# Fitting a nanobody to an acidic surface with hydrophobic patches

How does a binder grip a surface where acidic side chains sit among hydrophobic ones? Covering nonpolar groups is usually favorable, but taking water away from a carboxylate or an exposed backbone is costly unless a new partner replaces it. A site on a DUF4262 domain-containing protein from Alphaproteobacteria poses this problem.

Target sequence: MSKYSDYEEKVLSIIDKHGWQFTFVFDPEGLTPDFGYSVGFTTSLGAPEFIIFGLPRELMNSMLWEIHRQIKEGAIPTDGMRWNGLLEGFDCISRKATHKNLHSEYTTSANWLWQEKGNEGSAEVFQIVWPGAQQGLFPWDEGCAQDVIDAQPNLWLSE

Starting nanobody: QVQLQESGGGLVQAGGSLRLSCAASGISISKNLMAWYRQTPGKQRERIAIILNVVWYSYVDSVKGRFTISRDDAKNTMYLQMNSLIPEDTAVYYCNLIRYYPGGGENFWGRGTQVTVSS

A model of the two together, with the target as the first chain:
Amino acid sequence: MSKYSDYEEKVLSIIDKHGWQFTFVFDPEGLTPDFGYSVGFTTSLGAPEFIIFGLPRELMNSMLWEIHRQIKEGAIPTDGMRWNGLLEGFDCISRKATHKNLHSEYTTSANWLWQEKGNEGSAEVFQIVWPGAQQGLFPWDEGCAQDVIDAQPNLWLSE
Amino acid sequence: QVQLQESGGGLVQAGGSLRLSCAASGISISKNLMAWYRQTPGKQRERIAIILNVVWYSYVDSVKGRFTISRDDAKNTMYLQMNSLIPEDTAVYYCNLIRYYPGGGENFWGRGTQVTVSS
Repeated sequence: MSKYSDYEEKVLSIIDKHGWQFTFVFDPEGLTPDFGYSVGFTTSLGAPEFIIFGLPRELMNSMLWEIHRQIKEGAIPTDGMRWNGLLEGFDCISRKATHKNLHSEYTTSANWLWQEKGNEGSAEVFQIVWPGAQQGLFPWDEGCAQDVIDAQPNLWLSE
Repeated sequence: QVQLQESGGGLVQAGGSLRLSCAASGISISKNLMAWYRQTPGKQRERIAIILNVVWYSYVDSVKGRFTISRDDAKNTMYLQMNSLIPEDTAVYYCNLIRYYPGGGENFWGRGTQVTVSS
């Protein structure tokens, strides 16, 4: 009998084959934004994991693959870093996620992997934040459209 | 086969209006990023409008206030409403769709439709 559940076995198999897994989470009642995050950047790149909210599933998956490629080519993620090439025509900004419930509410599988690899503490996560298309404003900018703000929970805030 | 078919181009006097349509087949436009480009002879193709949804869309400055991008996912069609046309809008207009997959995006292009604005 495997130590791992069927899901955990699948995650480990995908990481072994591709270096990381895209994990998509949606609210079937539509009350909270969908999100996607990486599981395995720590293994394949020695880098933090990433989370994105509020975009179509396949777009978020594509953006995470591009982040993987840029880190593999030498990008070093930092808080406030501007990322070109993730979203057509617009830069995104990475923010270090410090929310107290980060792993219990969002990046559960990423933290599970971190601990299964024998690491202490918890997995480091960055949130990719995208701007409103009309004015290029981010959620922290005055005047940012409420739809853009509502689509992106503030994981860069500890509370 | 993914195909994009533009229509609605033609000859129009300055100050006039045209509505371009881009009908997609072989793919649903829902949840895909789409754009309008235009190209004049001897210049590179320029993206003039982009749309993901009813709240996420943008225009280049030269067309803001005159052009409106929209989409009707039920009809699988994107539109460009072009008002207050000027001779500088004369170009071939192209429809673009990006289909996302793990590791990237694939661009699809229409054949283009000519818009000619006479003075």

None of these nanobodies has been made or assayed, so all structures and outcomes are predictions. Residues are numbered sequentially along each chain, without an antibody numbering scheme.

At the start, the binder's CDR2 sets W56 against target L87, F90, W130 and A133, while CDR3 lays Y100 on a target helix. Binder L33, R47, I50 and I98 surround target E88. Each step makes one or more swaps in the reference, the best design so far, and is judged against it.

## CDR2 and CDR3 against the target's loops and helix

Q: What does Y57Q do in CDR2?

A: The variant is expected to be a much weaker binder. Binder Y57 lies against target Q134 and hydrogen-bonds to it, whereas glutamine only grazes A133 and Q134. A polar tip alone apparently cannot stand in for tyrosine.

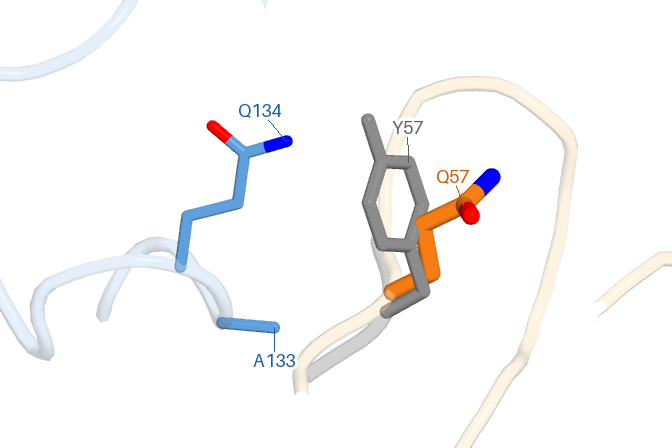
Y57Q beside target A133 and Q134, with the old side chain gray, the new one orange and target residues blue. The close-ups each come from a single predicted structure, whose polar contacts are dashed; some don't hold up in repeat predictions, and the text doesn't count them.

Q: How does S58T/Y100N fare?

A: It comes out far behind in the prediction. In the reference, binder S58 touches target A133 and hydrogen-bonds to its backbone, while Y100 covers target E58, L59 and S62. The variant cannot be placed reliably, and neither swap can be blamed separately.

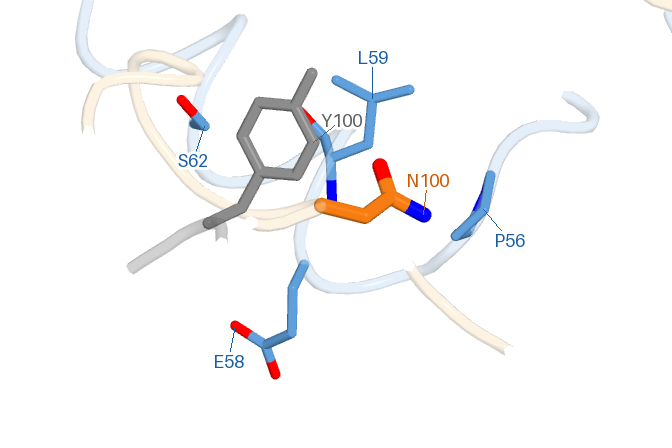
Y100N laid onto the earlier design's pose, with target P56, E58, L59 and S62.

Q: What about L52P/Y100F?

A: This pair is far inferior by the score. Binder L52 normally rests on target P56 and Y100 on the helix, but the variant has no dependable pose. Proline may distort CDR2, or the missing hydroxyl may matter; this step cannot separate the two.

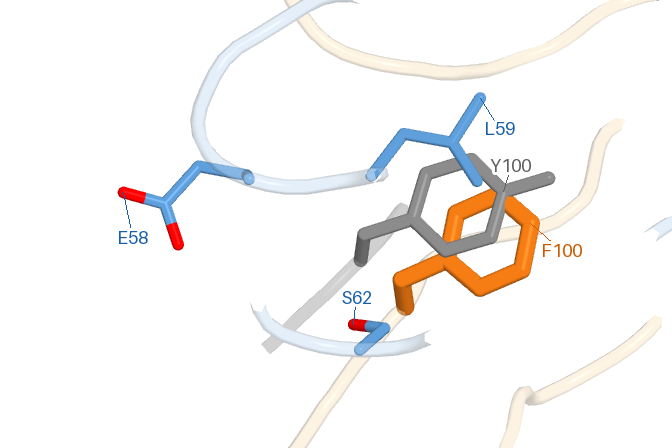
Y100F with target E58, L59 and S62.

Q: What happens when Y57A trims the side chain to a methyl group?

A: The swap is expected to reduce affinity sharply. Alanine is too short to reproduce tyrosine's packing and hydrogen bond with target Q134, which may be why no convincing complex emerges.

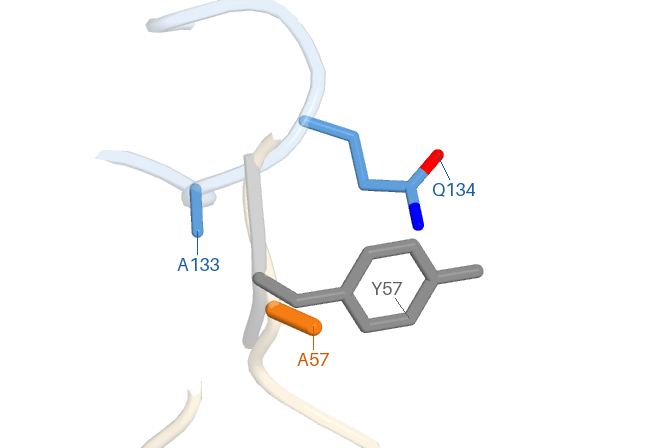
Y57A with target A133 and Q134.

Q: And Y57R, which brings length and charge?

A: It comes out behind in the prediction. Arginine merely brushes target A133 and Q134, giving up tyrosine's hydrogen bond and close fit. Its size may explain why the setback is milder than with glutamine or alanine, though the contacts do not show this.

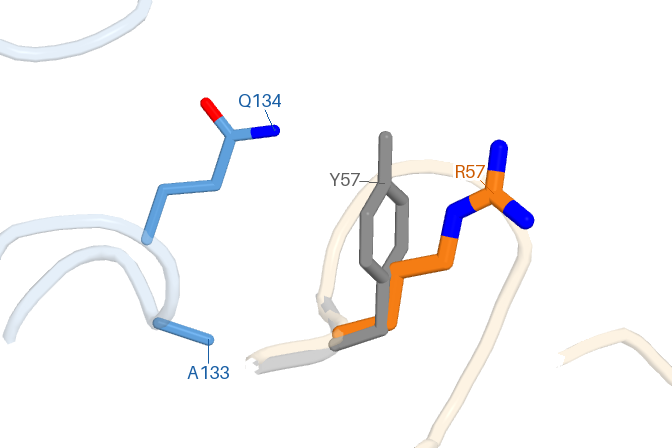
Y57R with target A133 and Q134.

Q: What does V55I/S58G do?

A: The pair is expected to enhance affinity and becomes the reference. Binder I55 leans on target D147, as valine does. G58 gives up serine's hydrogen bond to target A133 and hardly meets that loop. Meanwhile, binder Y57 gains a backbone-to-backbone hydrogen bond with target Q134, and framework K64 also bonds to the Q134 backbone. Glycine may let the chains settle closer, but neither swap is tested alone.

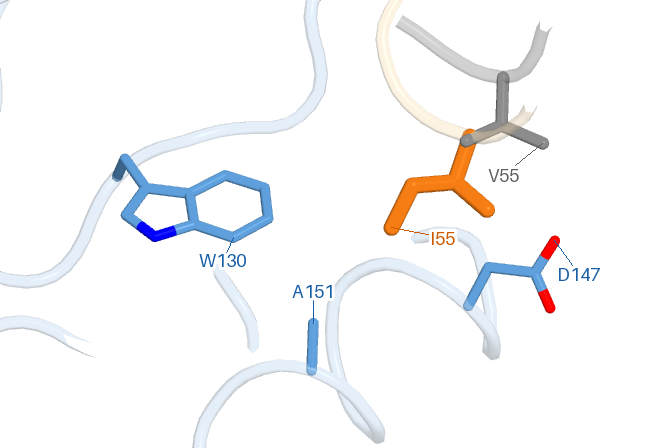
V55I with target W130, D147 and A151.

Q: From this reference, how does G58N/P102A compare?

A: It is far inferior by the score. Binder N58 adds contact with target F90 and A133 and a hydrogen bond to the A133 backbone, but binder K64 loses its bond to Q134. A102, like proline in this reference, only skims target E58, N61 and W65. Asparagine may displace its neighbors, or alanine may loosen CDR3. Local gains do not guarantee a better design.

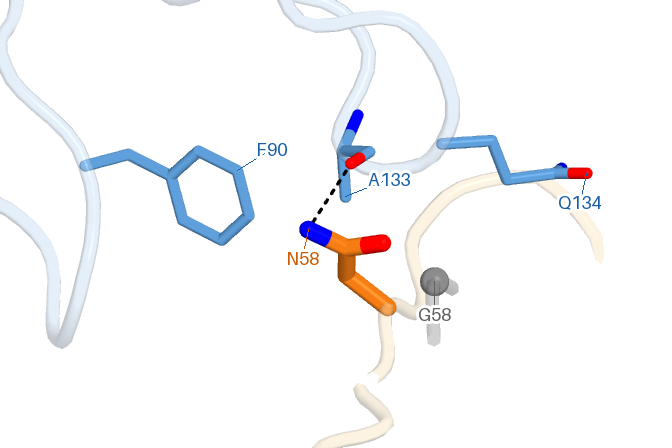
G58N with target F90, A133 and Q134.

Q: What does the branched side chain of Y57I bring?

A: The variant is expected to be a weaker binder. Its backbone hydrogen bond with target Q134 survives, but the side-chain bond and packing disappear. Hydrophobic bulk seems a poor substitute for a flat ring here.

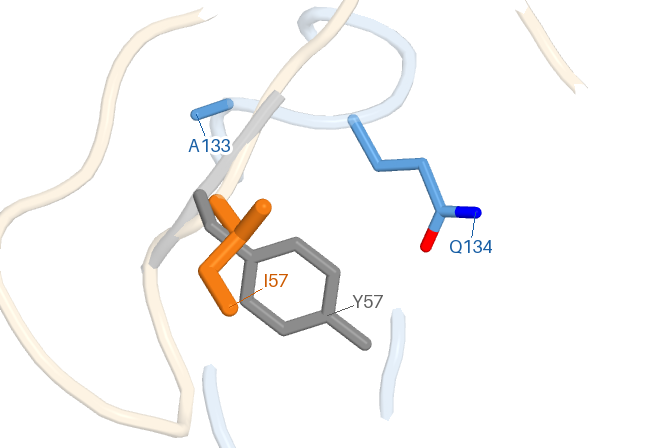
Y57I with target A133 and Q134.

Q: What if Y57Q/Y100I changes both contact tyrosines?

A: The design falls far behind in the prediction. The reference's rings meet target Q134 and the helix, and without them the binder has no trustworthy placement. Y57Q is already costly in the starting design, so the share due to Y100I is unknown.

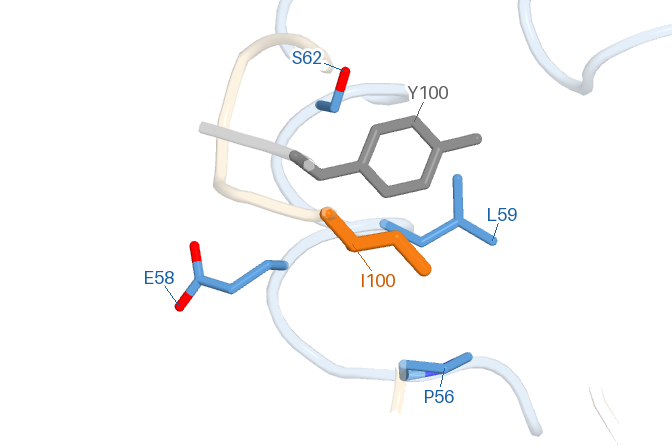
Y100I laid onto the earlier design's pose, with target P56, E58, L59 and S62.

## Around target P56 and E88

Q: What is the effect of K31G/I98V?

A: These swaps are expected to reduce affinity. Glycine keeps little of binder K31's contact with target P56, and valine lacks I98's steady contact with target E88. Binder R47 also loses its salt bridge to E88, and I50 its packing there. The residues around this glutamate may depend on one another, although either swap could start the disruption.

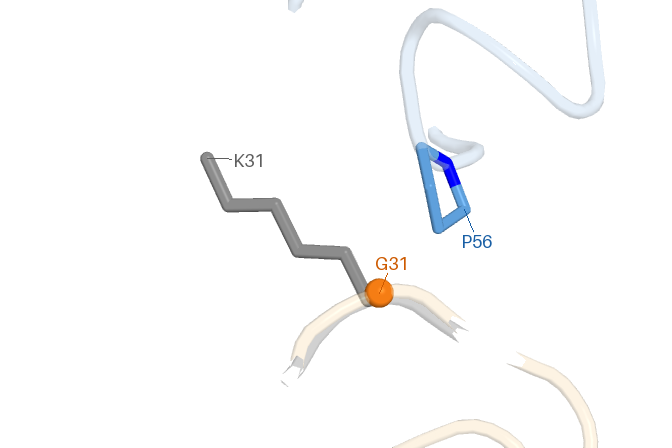
K31G with target P56.

## The helix face and target Q134

Q: What does Y100N do by itself?

A: It is expected to give a much weaker binder. Tyrosine spans target E58, L59 and S62, whereas the asparagine variant finds no reliable pose. A small amide probably cannot cover that stretch of helix.

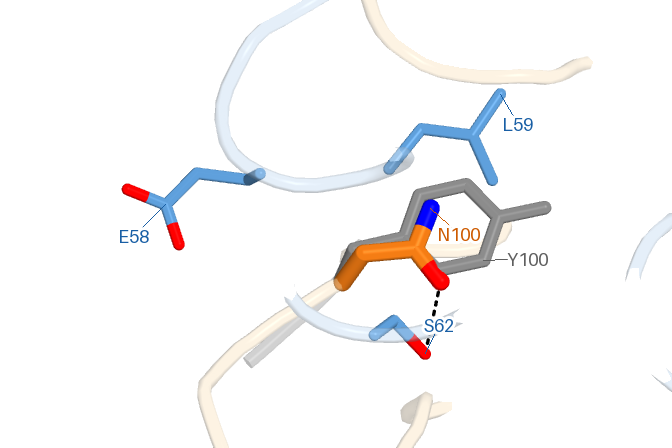
Y100N with target E58, L59 and S62.

Q: And Y100F by itself?

A: It is far inferior by the score. Phenylalanine still lies on target E58, L59 and S62, although binder I50 loses touch with target E88. The hydroxyl seems to matter, perhaps because the surroundings are polar, but no hydrogen bond is modelled for it. The contacts do not explain so large a drop.

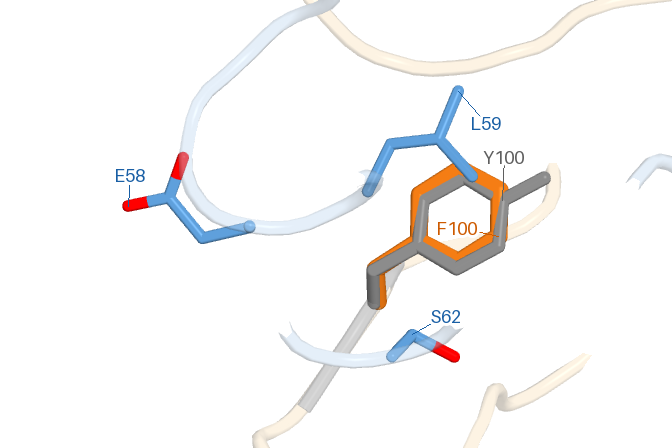
Y100F with target E58, L59 and S62.

Q: How does Y57F/P102D turn out?

A: It comes out about level in the prediction, and the reference stays. Binder F57 loses the side-chain hydrogen bond to target Q134 but keeps the packing and backbone bond. D102 hydrogen-bonds to target N61 and rests against W65, which proline scarcely reaches. The ring may be what counts at position 57, though a gain at 102 could mask a loss.

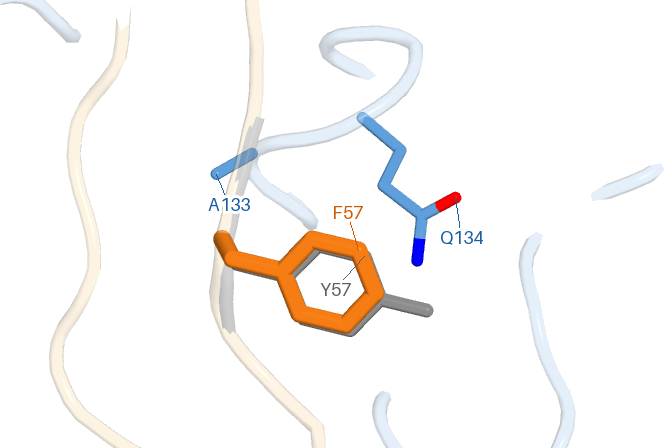
Y57F with target A133 and Q134.

## The surroundings of target E88

Q: What does L33F do in CDR1?

A: It is expected to reduce affinity greatly. Binder L33 fits against target E88, while the phenylalanine variant cannot be positioned with confidence. The ring may be too bulky for this space.

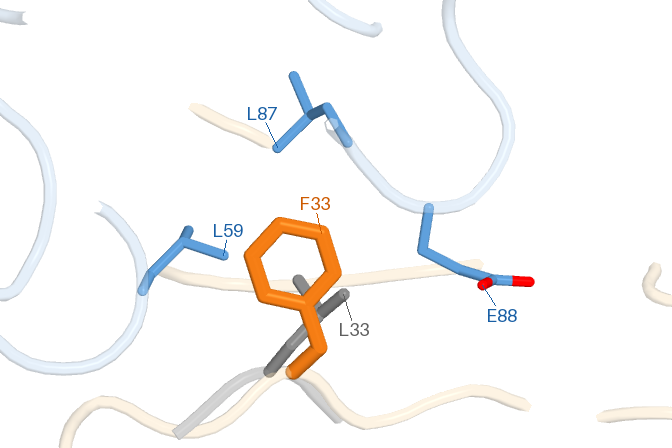
L33F with target L59, L87 and E88.

Q: What about a positive charge there, with L33R?

A: The variant lands far behind in the prediction. Arginine could in principle pair with target E88, yet leucine's packing gives way to an uncertain pose. As with phenylalanine, size and shape are plausible obstacles.

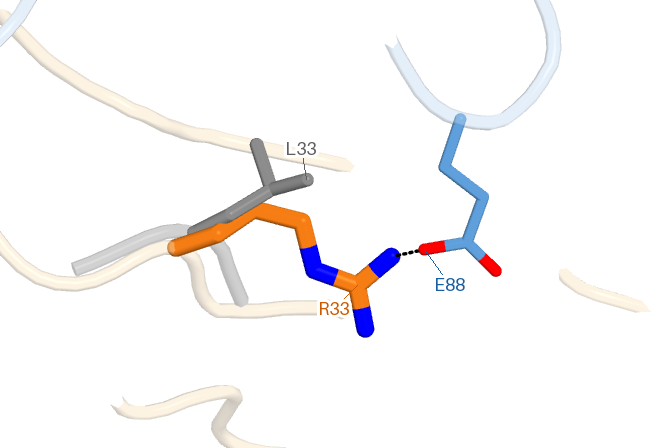
L33R with target E88.

Q: What about a positive charge in CDR3, with G105K?

A: This variant is expected to be a stronger binder and becomes the reference. Glycine has no lasting target contact, whereas lysine forms a salt bridge with target E88. The charge probably helps because it arrives without replacing a side chain that already packs there.

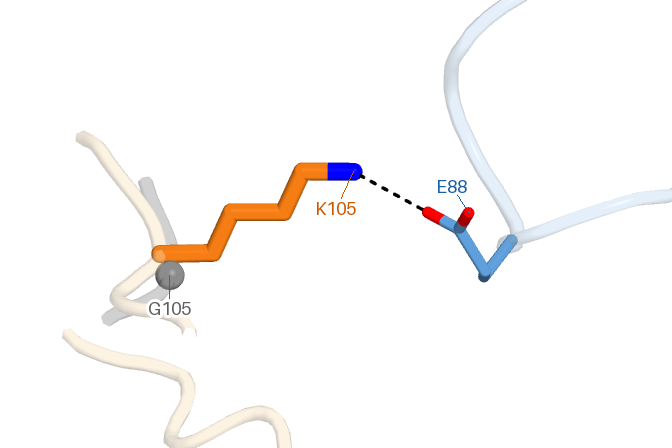
G105K with target E88.

## The whole interface

The best design carries V55I/S58G/G105K and comes out far ahead of the start in the prediction, with a confidently modelled interface.

Final sequence: QVQLQESGGGLVQAGGSLRLSCAASGISISKNLMAWYRQTPGKQRERIAIILNVIWYGYVDSVKGRFTISRDDAKNTMYLQMNSLIPEDTAVYYCNLIRYYPGGKENFWGRGTQVTVSS

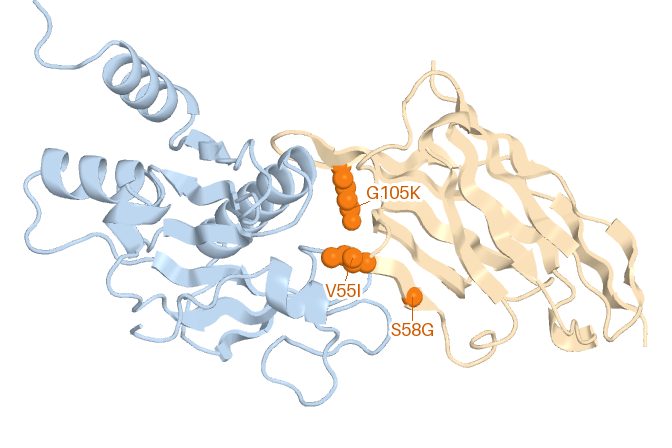
The final complex, with the target pale blue, the binder pale orange and side chains that differ from the start as orange spheres.

Around target E88, the predictions favor aliphatic packing from binder L33, I50 and I98, with positive charge supplied by R47 and K105. They disfavor phenylalanine or arginine at 33, and shortening K31 and I98 together.

Along the target loop ending at Q134, they favor an aromatic ring at binder position 57 and the pairing of I55 with G58, which comes with hydrogen bonds from Y57 and K64 to the target backbone. Binder W56 makes broad hydrophobic contact here, though no swap tests its importance.

On the target helix, they favor tyrosine at binder position 100, where even phenylalanine falls far short. Overall, the predictions favor keeping both contact rings, leaving the close packing around target E88 intact, and adding complementary charge from a position that is otherwise idle.